Engineer: The target is the RCK C-terminal domain of the uncharacterized transporter GSU1016 from Geobacter sulfurreducens: GKRLRLAGTASEALRSMTVRIAWPGAGRHTVAELARHEKWDVIFGRIRRGDSYLLTGPQVRFQPGDLVTAVGTETELRRVAAFLGE

The starting nanobody, numbered sequentially along its chain, is: QVQLVESGGGLVQAGGSLRLSCAASGFTFSDYLMAWFRRAPGKEREFVAAISRSGGLAFYTDSVKGRFTISRDHAKNTVSLQMNSLRPEDTAVYYCAAILVYSALENPGLYYYWGQGTRVTVSA

Predicted complex (target, then binder):
Amino acid sequence: GKRLRLAGTASEALRSMTVRIAWPGAGRHTVAELARHEKWDVIFGRIRRGDSYLLTGPQVRFQPGDLVTAVGTETELRRVAAFLGE
Amino acid sequence: QVQLVESGGGLVQAGGSLRLSCAASGFTFSDYLMAWFRRAPGKEREFVAAISRSGGLAFYTDSVKGRFTISRDHAKNTVSLQMNSLRPEDTAVYYCAAILVYSALENPGLYYYWGQGTRVTVSA
Repeated sequence: GKRLRLAGTASEALRSMTVRIAWPGAGRHTVAELARHEKWDVIFGRIRRGDSYLLTGPQVRFQPGDLVTAVGTETELRRVAAFLGE
Repeated sequence: QVQLVESGGGLVQAGGSLRLSCAASGFTFSDYLMAWFRRAPGKEREFVAAISRSGGLAFYTDSVKGRFTISRDHAKNTVSLQMNSLRPEDTAVYYCAAILVYSALENPGLYYYWGQGTRVTVSA
């Protein structure tokens, strides 16, 4: 498909969302495994875990209670939130 | 064996166009975000553009927005960079790179696979 959709379409505008990880199984899989299996097209930012922050890398695992920022289209962010969050 | 092979570089006058291509093999192409970086003489590698694994999201450094277009072709396992309205400041070696999970797209240290580069020279 044409990549110009992001440059020219409001319906494909990028948004930011913070997801609270609620899925009990989140720690059983790396972020890379989840993103690959679910084919998420989002950019993850830092994970807030208690009082600490982690950068979301391919070897990192989510844990229930984490807050993670993601950037993507509304559709993709909803897929991520439905899978991982509340 | 993973390979990323760039092609399409060359000498072009300012205002002209070039299309770079990167052929990928040895990994599941559709799982990766693909990016172009460039290195100008005497400078560090800098991010140029990236395209998400589905092709639905594209990102550009500010200096190339509106002039460069990144695209990918899953049937051919290629990523391309269409470069229009070229300027002398675009002179660099251009590298193709791949990353599986994407955060901090502009950080070259997070990319697992790199090509050897293709030289672009833009003359005044």

Analyst: Every structure and effect described here comes from a computed prediction of the interface, not a measurement.

Engineer: The first mutant changes the binder's S to H at position 52, R to N at position 53 and V to Y at position 101. What happens?

Analyst: Predicted affinity falls, so the start remains the working design. In CDR2, S52 only grazes target D41, while R53 hydrogen-bonds to the backbone of target A35 and W40. V101 in CDR3 rests against target V31, A32 and P58. The mutant has no reliable placement, and no single edit can be blamed.

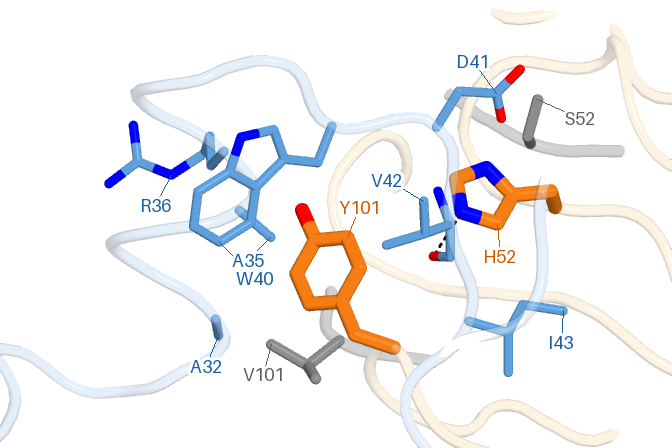
V to Y at position 101 and S to H at position 52, with old side chains gray, new ones orange and target residues, including A32 and D41, blue. Throughout, dashed lines are the polar contacts of just the one model drawn; the description keeps to bonds found in a majority of the models.

Engineer: What about S to A at position 54, L to I at position 57 and A to E at position 104?

Analyst: Predicted affinity rises, and this becomes the working design. Binder A104 has no steady partner, whereas E104 forms a salt bridge with target R46 and lies against target L55. A54 hydrogen-bonds to target D41 through its backbone, replacing serine's bond. I57 keeps target L14 and trades L6 for V42. The new charge pair plausibly helps, but its share is unknown.

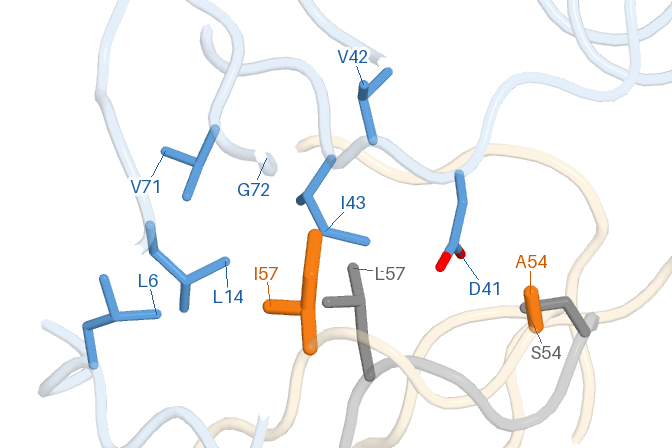
L to I at position 57 and S to A at position 54, near target L6, L14, D41 and V42.

Engineer: Suppose only I goes back to L at position 57.

Analyst: That lowers predicted affinity, so isoleucine stays. Both side chains touch target L14, but leucine reaches target L6 instead of V42. Isoleucine branches closer to the backbone, which may fit this hydrophobic patch better in this design.

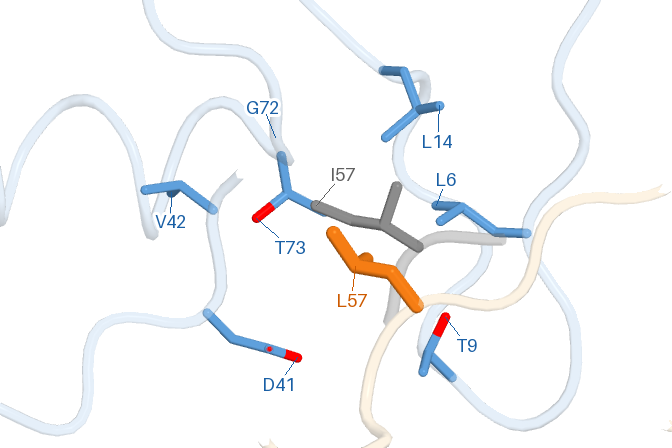
I to L at position 57, beside target L6, L14 and V42.

Engineer: And A back to S at position 54, alone?

Analyst: Predicted affinity falls here too, and alanine is kept. Binder A54 sits against target D41 and bonds to it through the backbone. The serine mutant's pose is uncertain, so the contacts don't explain the drop.

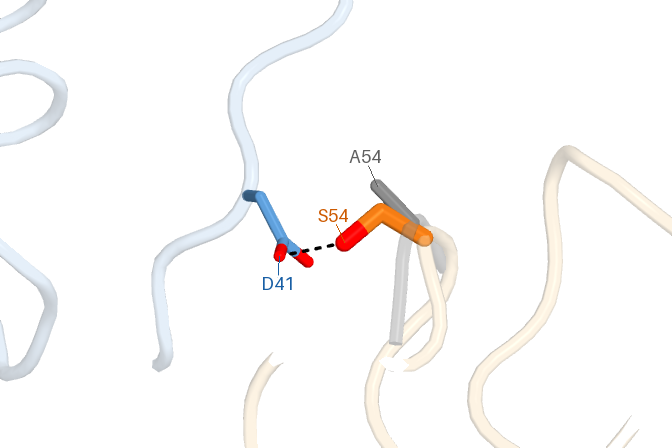
A to S at position 54, beside target D41.

Engineer: How about R to E at position 53, F to D at position 59 and E to A at position 106?

Analyst: Predicted affinity falls sharply. Binder R53 contacts target K39 and D41, F59 covers target L6 and I43, and E106 merely brushes the target's N-terminus. No dependable pose emerges, but an acid near D41 could be repelled, and aspartate seems a poor substitute for a ring on a hydrophobic surface.

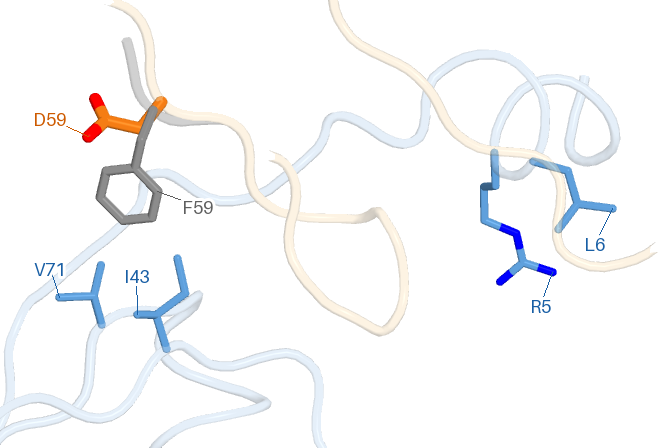
F to D at position 59, near target L6 and I43.

Engineer: What follows from S to L at position 52, S to L at position 103 and E to V at position 106?

Analyst: A fall in predicted affinity. Binder S52 hydrogen-bonds to target D41, and S103 lies against target G45 and T56. Leucine lacks the hydroxyl and needs more room, either of which could matter, though the new contacts are unresolved.

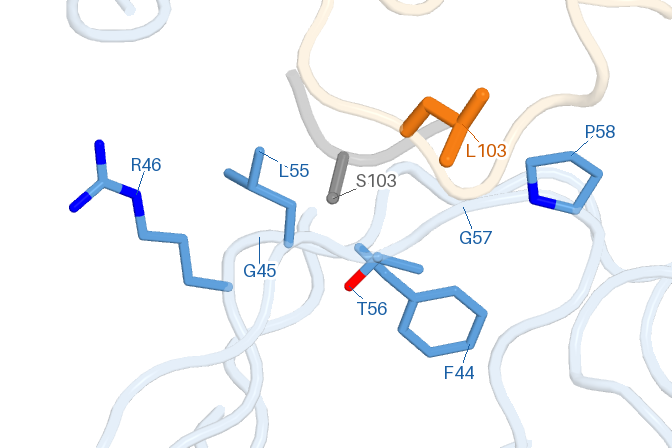
S to L at position 103, near target F44, G45 and T56.

Engineer: Now take A to S at position 54, I to L at position 57 and Y to D at position 112.

Analyst: Predicted affinity rises sharply, making this the working design. Binder S54 hydrogen-bonds to target D41, and L57 touches target L14. In CDR3, Y112 leans on target P58, whereas D112 has no steady contact. Elsewhere, binder D31 gains a salt bridge with target K39. Since the other two edits each hurt alone, D112 or its combination with them probably accounts for the rise, though its own contacts don't show how.

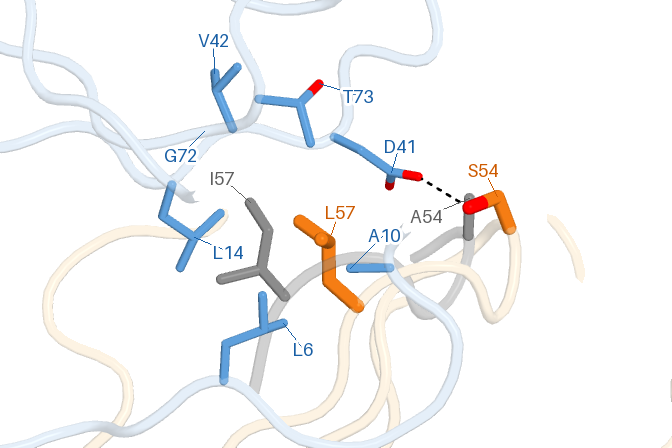
I to L at position 57 and A to S at position 54, near target L14, D41 and V42.

Engineer: What about V to S at position 101, S to F at position 103 and E to D at position 106?

Analyst: There is a large fall in predicted affinity, with no trustworthy pose. Binder V101 meets target V31, A32 and P58, S103 skims target F44 and its neighbours, and E106 touches target L4. Serine may give up nonpolar contact while phenylalanine crowds the loop.

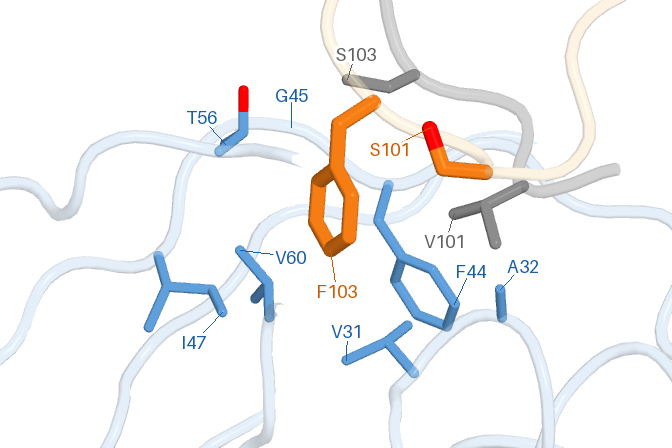
S to F at position 103 and V to S at position 101, near target V31, A32 and F44.

Engineer: And just V to M at position 101?

Analyst: Predicted affinity falls steeply, and the mutant cannot be placed with confidence. Methionine is also hydrophobic, so the patch formed by target V31, A32 and P58 appears to favor valine's compact shape.

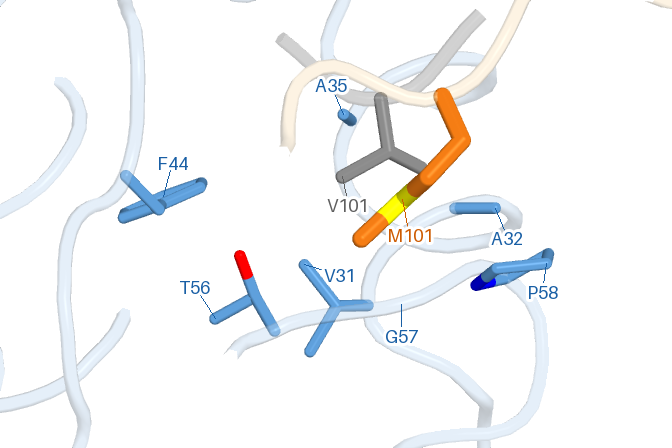
V to M at position 101, among target V31, A32 and P58.

Engineer: What does L to S at position 110 do?

Analyst: It raises predicted affinity and joins the working design. L110 in CDR3 touches target L55, while serine has no steady partner. The contact between binder F47 and target L4 also disappears. These losses don't explain the gain, which might reflect how the loop settles.

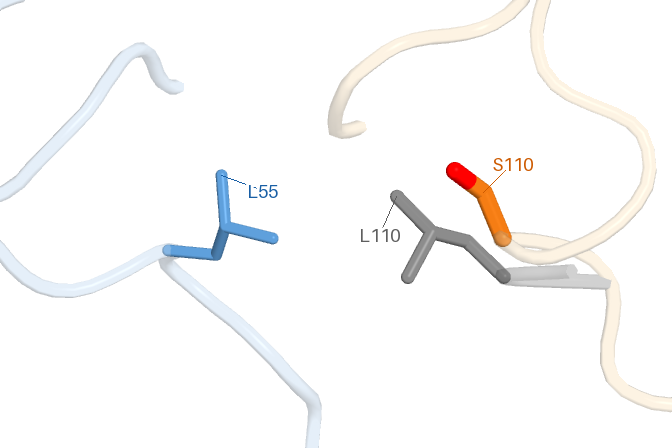
L to S at position 110, beside target L55.

Engineer: How does R to G at position 53 fare?

Analyst: Predicted affinity falls. Arginine lies along target K39, hydrogen-bonds to the backbone of target W40 and pairs with target D41. Glycine hardly reaches D41, and binder D31 loses its salt bridge with target R36. The long, positive side chain seems to help secure this region.

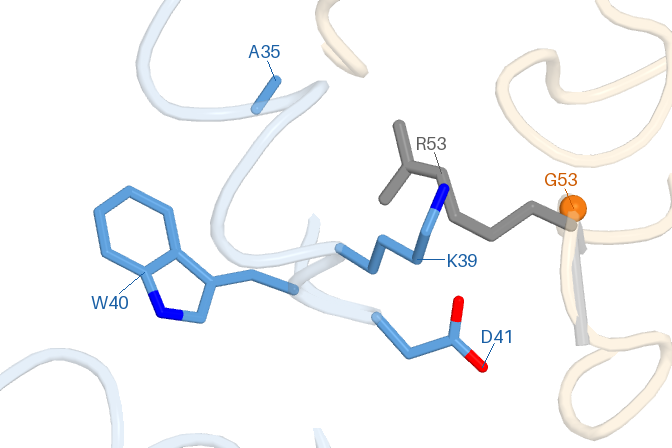
R to G at position 53, near target K39, W40 and D41.

Engineer: Consider S to D at position 52, L to W at position 57 and E to D at position 104.

Analyst: Predicted affinity drops a long way, and the pose is uncertain. Binder S52 bonds to target D41, L57 touches target A10 and L14, and E104 pairs with target R46. Charge repulsion at 52, bulk at 57 and shorter reach at 104 are all possible causes.

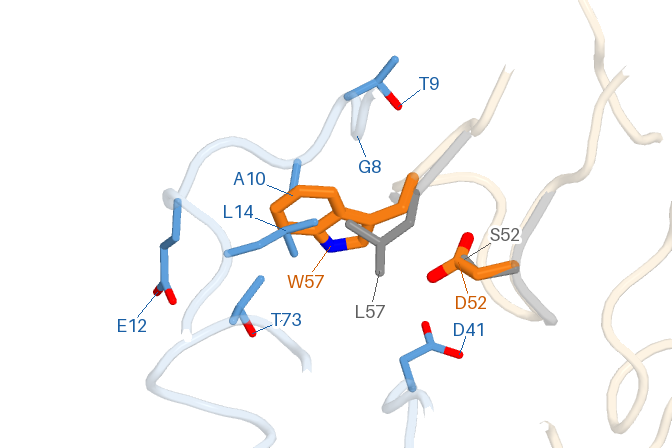
L to W at position 57 and S to D at position 52, laid onto the working design's pose near target A10, L14 and D41.

Engineer: What about L to I at position 57, S to P at position 103 and E to A at position 104?

Analyst: Predicted affinity again falls heavily, leaving no reliable view of the new contacts. Proline lacks the hydrogen-bond donors that binder S103 can offer the backbone of target F44, and alanine cannot pair with target R46. Isoleucine at 57 is favored in an earlier design, so those two edits are likelier causes.

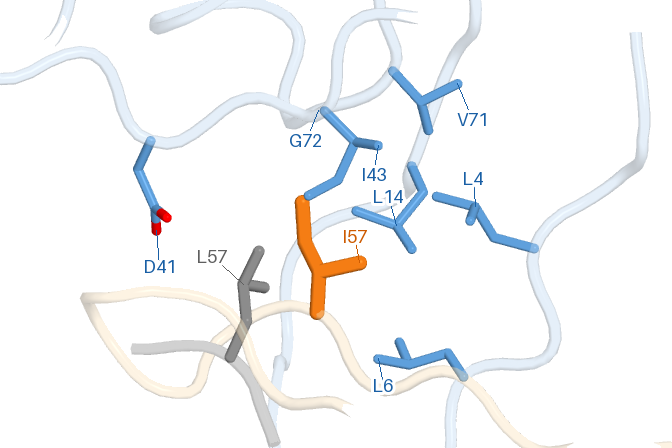
L to I at position 57, near target L6, L14 and I43.

Engineer: And L to F at position 105 by itself?

Analyst: The fall in predicted affinity is large. L105 in CDR3 rests on target I43. A broad, rigid ring may not fit there, although the mutant gives no clear pose to confirm it.

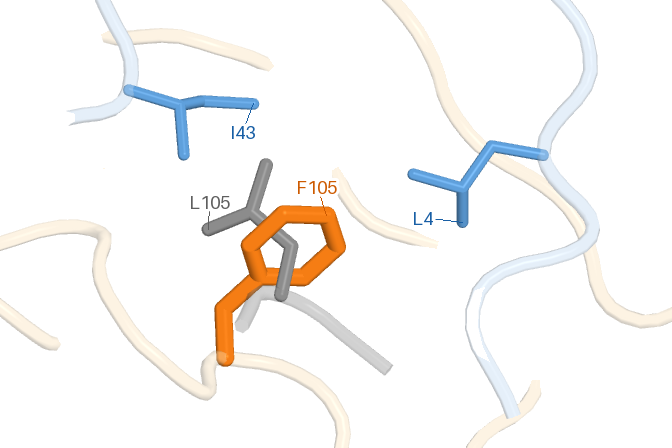
L to F at position 105, beside target L4 and I43.

Engineer: Suppose the edits are S to T at position 52, L to D at position 100 and V to I at position 101.

Analyst: Predicted affinity falls far, with no settled placement. Binder S52 bonds to target D41, L100 lies against target A32 and R36, and V101 fills the neighbouring patch. Aspartate may sacrifice nonpolar contact, and the other two edits each add a carbon where space could be tight.

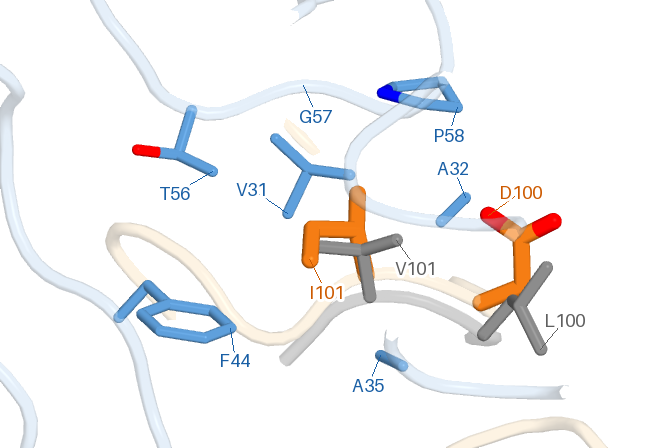
V to I at position 101 and L to D at position 100, near target V31, A32 and P58.

Engineer: What happens with A to V at position 58, L to V at position 100 and Y to V at position 102?

Analyst: Predicted affinity falls sharply. Binder Y102 hydrogen-bonds to target D41, lies along target V42 and I43, and pairs backbone to backbone with target F44. V102 makes only glancing contact. V100 keeps target A32 but loses R36, and V58 touches target T9 without alanine's backbone bond. Losing the tyrosine looks most costly, though it is not isolated.

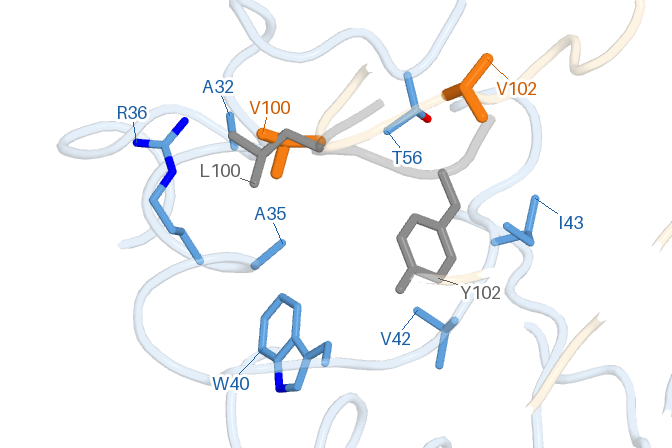
Y to V at position 102 and L to V at position 100, near target A32, R36, V42 and I43.

Engineer: And Y to L at position 102, S to Y at position 103 and E to L at position 104?

Analyst: Another large drop in predicted affinity. In the working design, this CDR3 stretch bonds to target D41, F44 and R46. The mutant's contacts are uncertain, but leucine side chains can supply neither a hydrogen bond nor a salt bridge, which plausibly contributes.

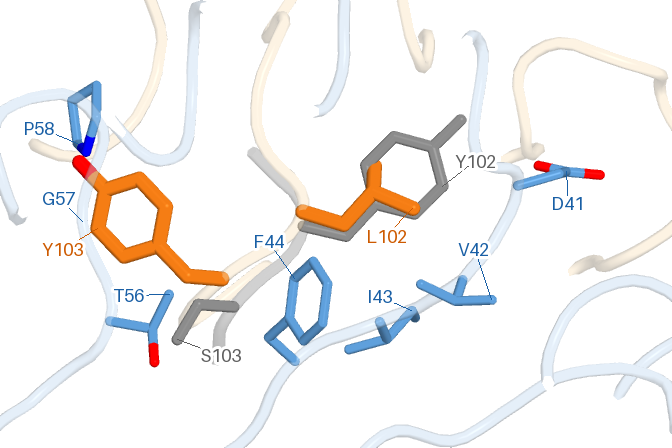
Y to L at position 102 and S to Y at position 103, near target D41, I43, F44 and T56.

Engineer: How about G to A at position 56, E to D at position 104 and L to Y at position 105?

Analyst: Predicted affinity falls steeply, and the binder shifts. D104 lacks glutamate's salt bridge with target R46, and binder Y102 and S103 both lose their bonds to the backbone of target F44. Y105 still touches target I43, while A56, like glycine, only skims the target. CDR3 seems to slip out of alignment with the target strand.

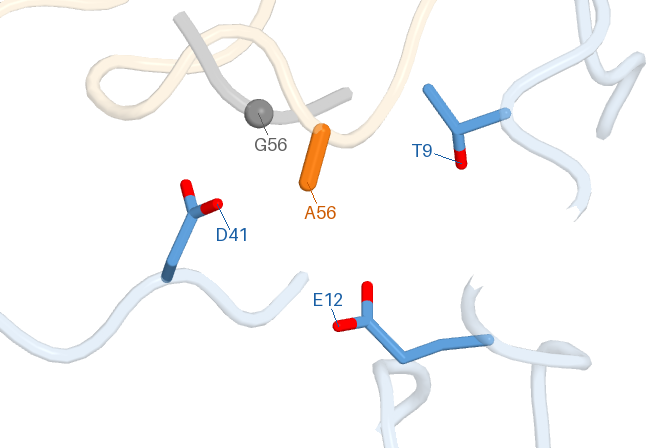
G to A at position 56, near target T9, E12 and D41.

Engineer: What does S to R at position 54 give?

Analyst: Lower predicted affinity. Serine hydrogen-bonds to target D41. Arginine forms salt bridges with target D41 and E76 and bonds to the backbone of target K39, but also approaches the positive target R79. That repulsion, or the cost of holding a flexible side chain still, may outweigh the added bonds.

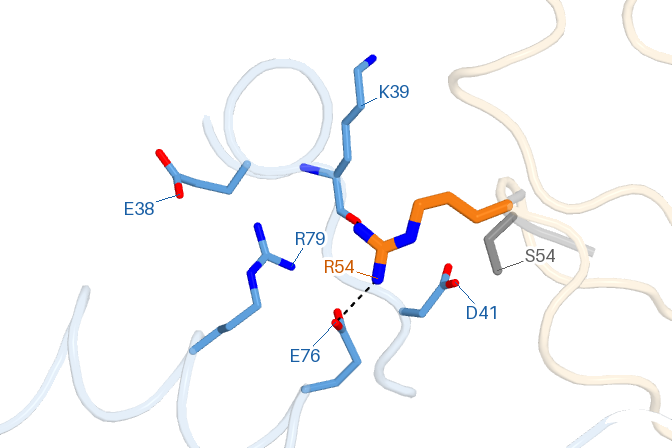
S to R at position 54, near target K39, D41, E76 and R79.

Engineer: Which design ranks highest overall?

Analyst: The working design, with predicted affinity far above the start. Its net edits are A to E at position 104, L to S at position 110 and Y to D at position 112.

Its sequence is: QVQLVESGGGLVQAGGSLRLSCAASGFTFSDYLMAWFRRAPGKEREFVAAISRSGGLAFYTDSVKGRFTISRDHAKNTVSLQMNSLRPEDTAVYYCAAILVYSELENPGSYDYWGQGTRVTVSA

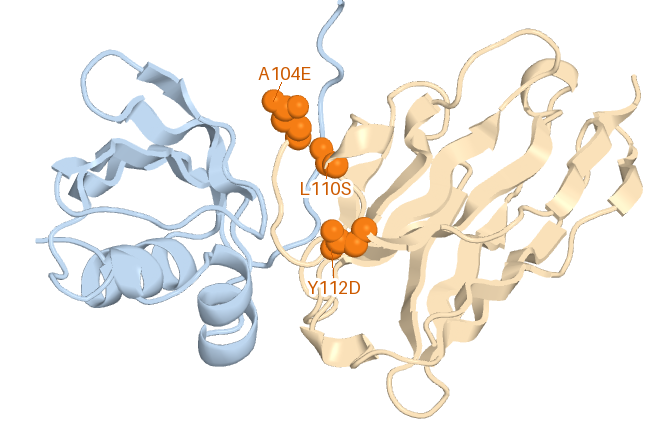
The whole final complex, with the target pale blue, the binder pale orange and the side chains that differ from the start as orange spheres.

Engineer: What does this target want from a binder?

Analyst: The predictions favor a closely fitted CDR3. That means binder L100 and a compact V101 on the patch around target A32, Y102 and a small S103 bonding to the backbone of target F44, a glutamate at 104 long enough to reach target R46, and L105 against target I43. Single edits support the preferences at 101 and 105, while the others are inferred from contacts and combined edits.

In CDR2, they favor S52, R53 and a small residue at 54 around target D41, with an aliphatic side chain at 57 on target L14 and F59 over target L6 and I43. In CDR1, D31 pairs with target R36 and K39. At binder 110 and 112, the favored design has small polar or acidic residues with no steady target contact.

The predictions argue against added bulk at binder 101 and 105, removing arginine at 53, adding it at 54, and combinations that break the bonds made by positions 102 to 104.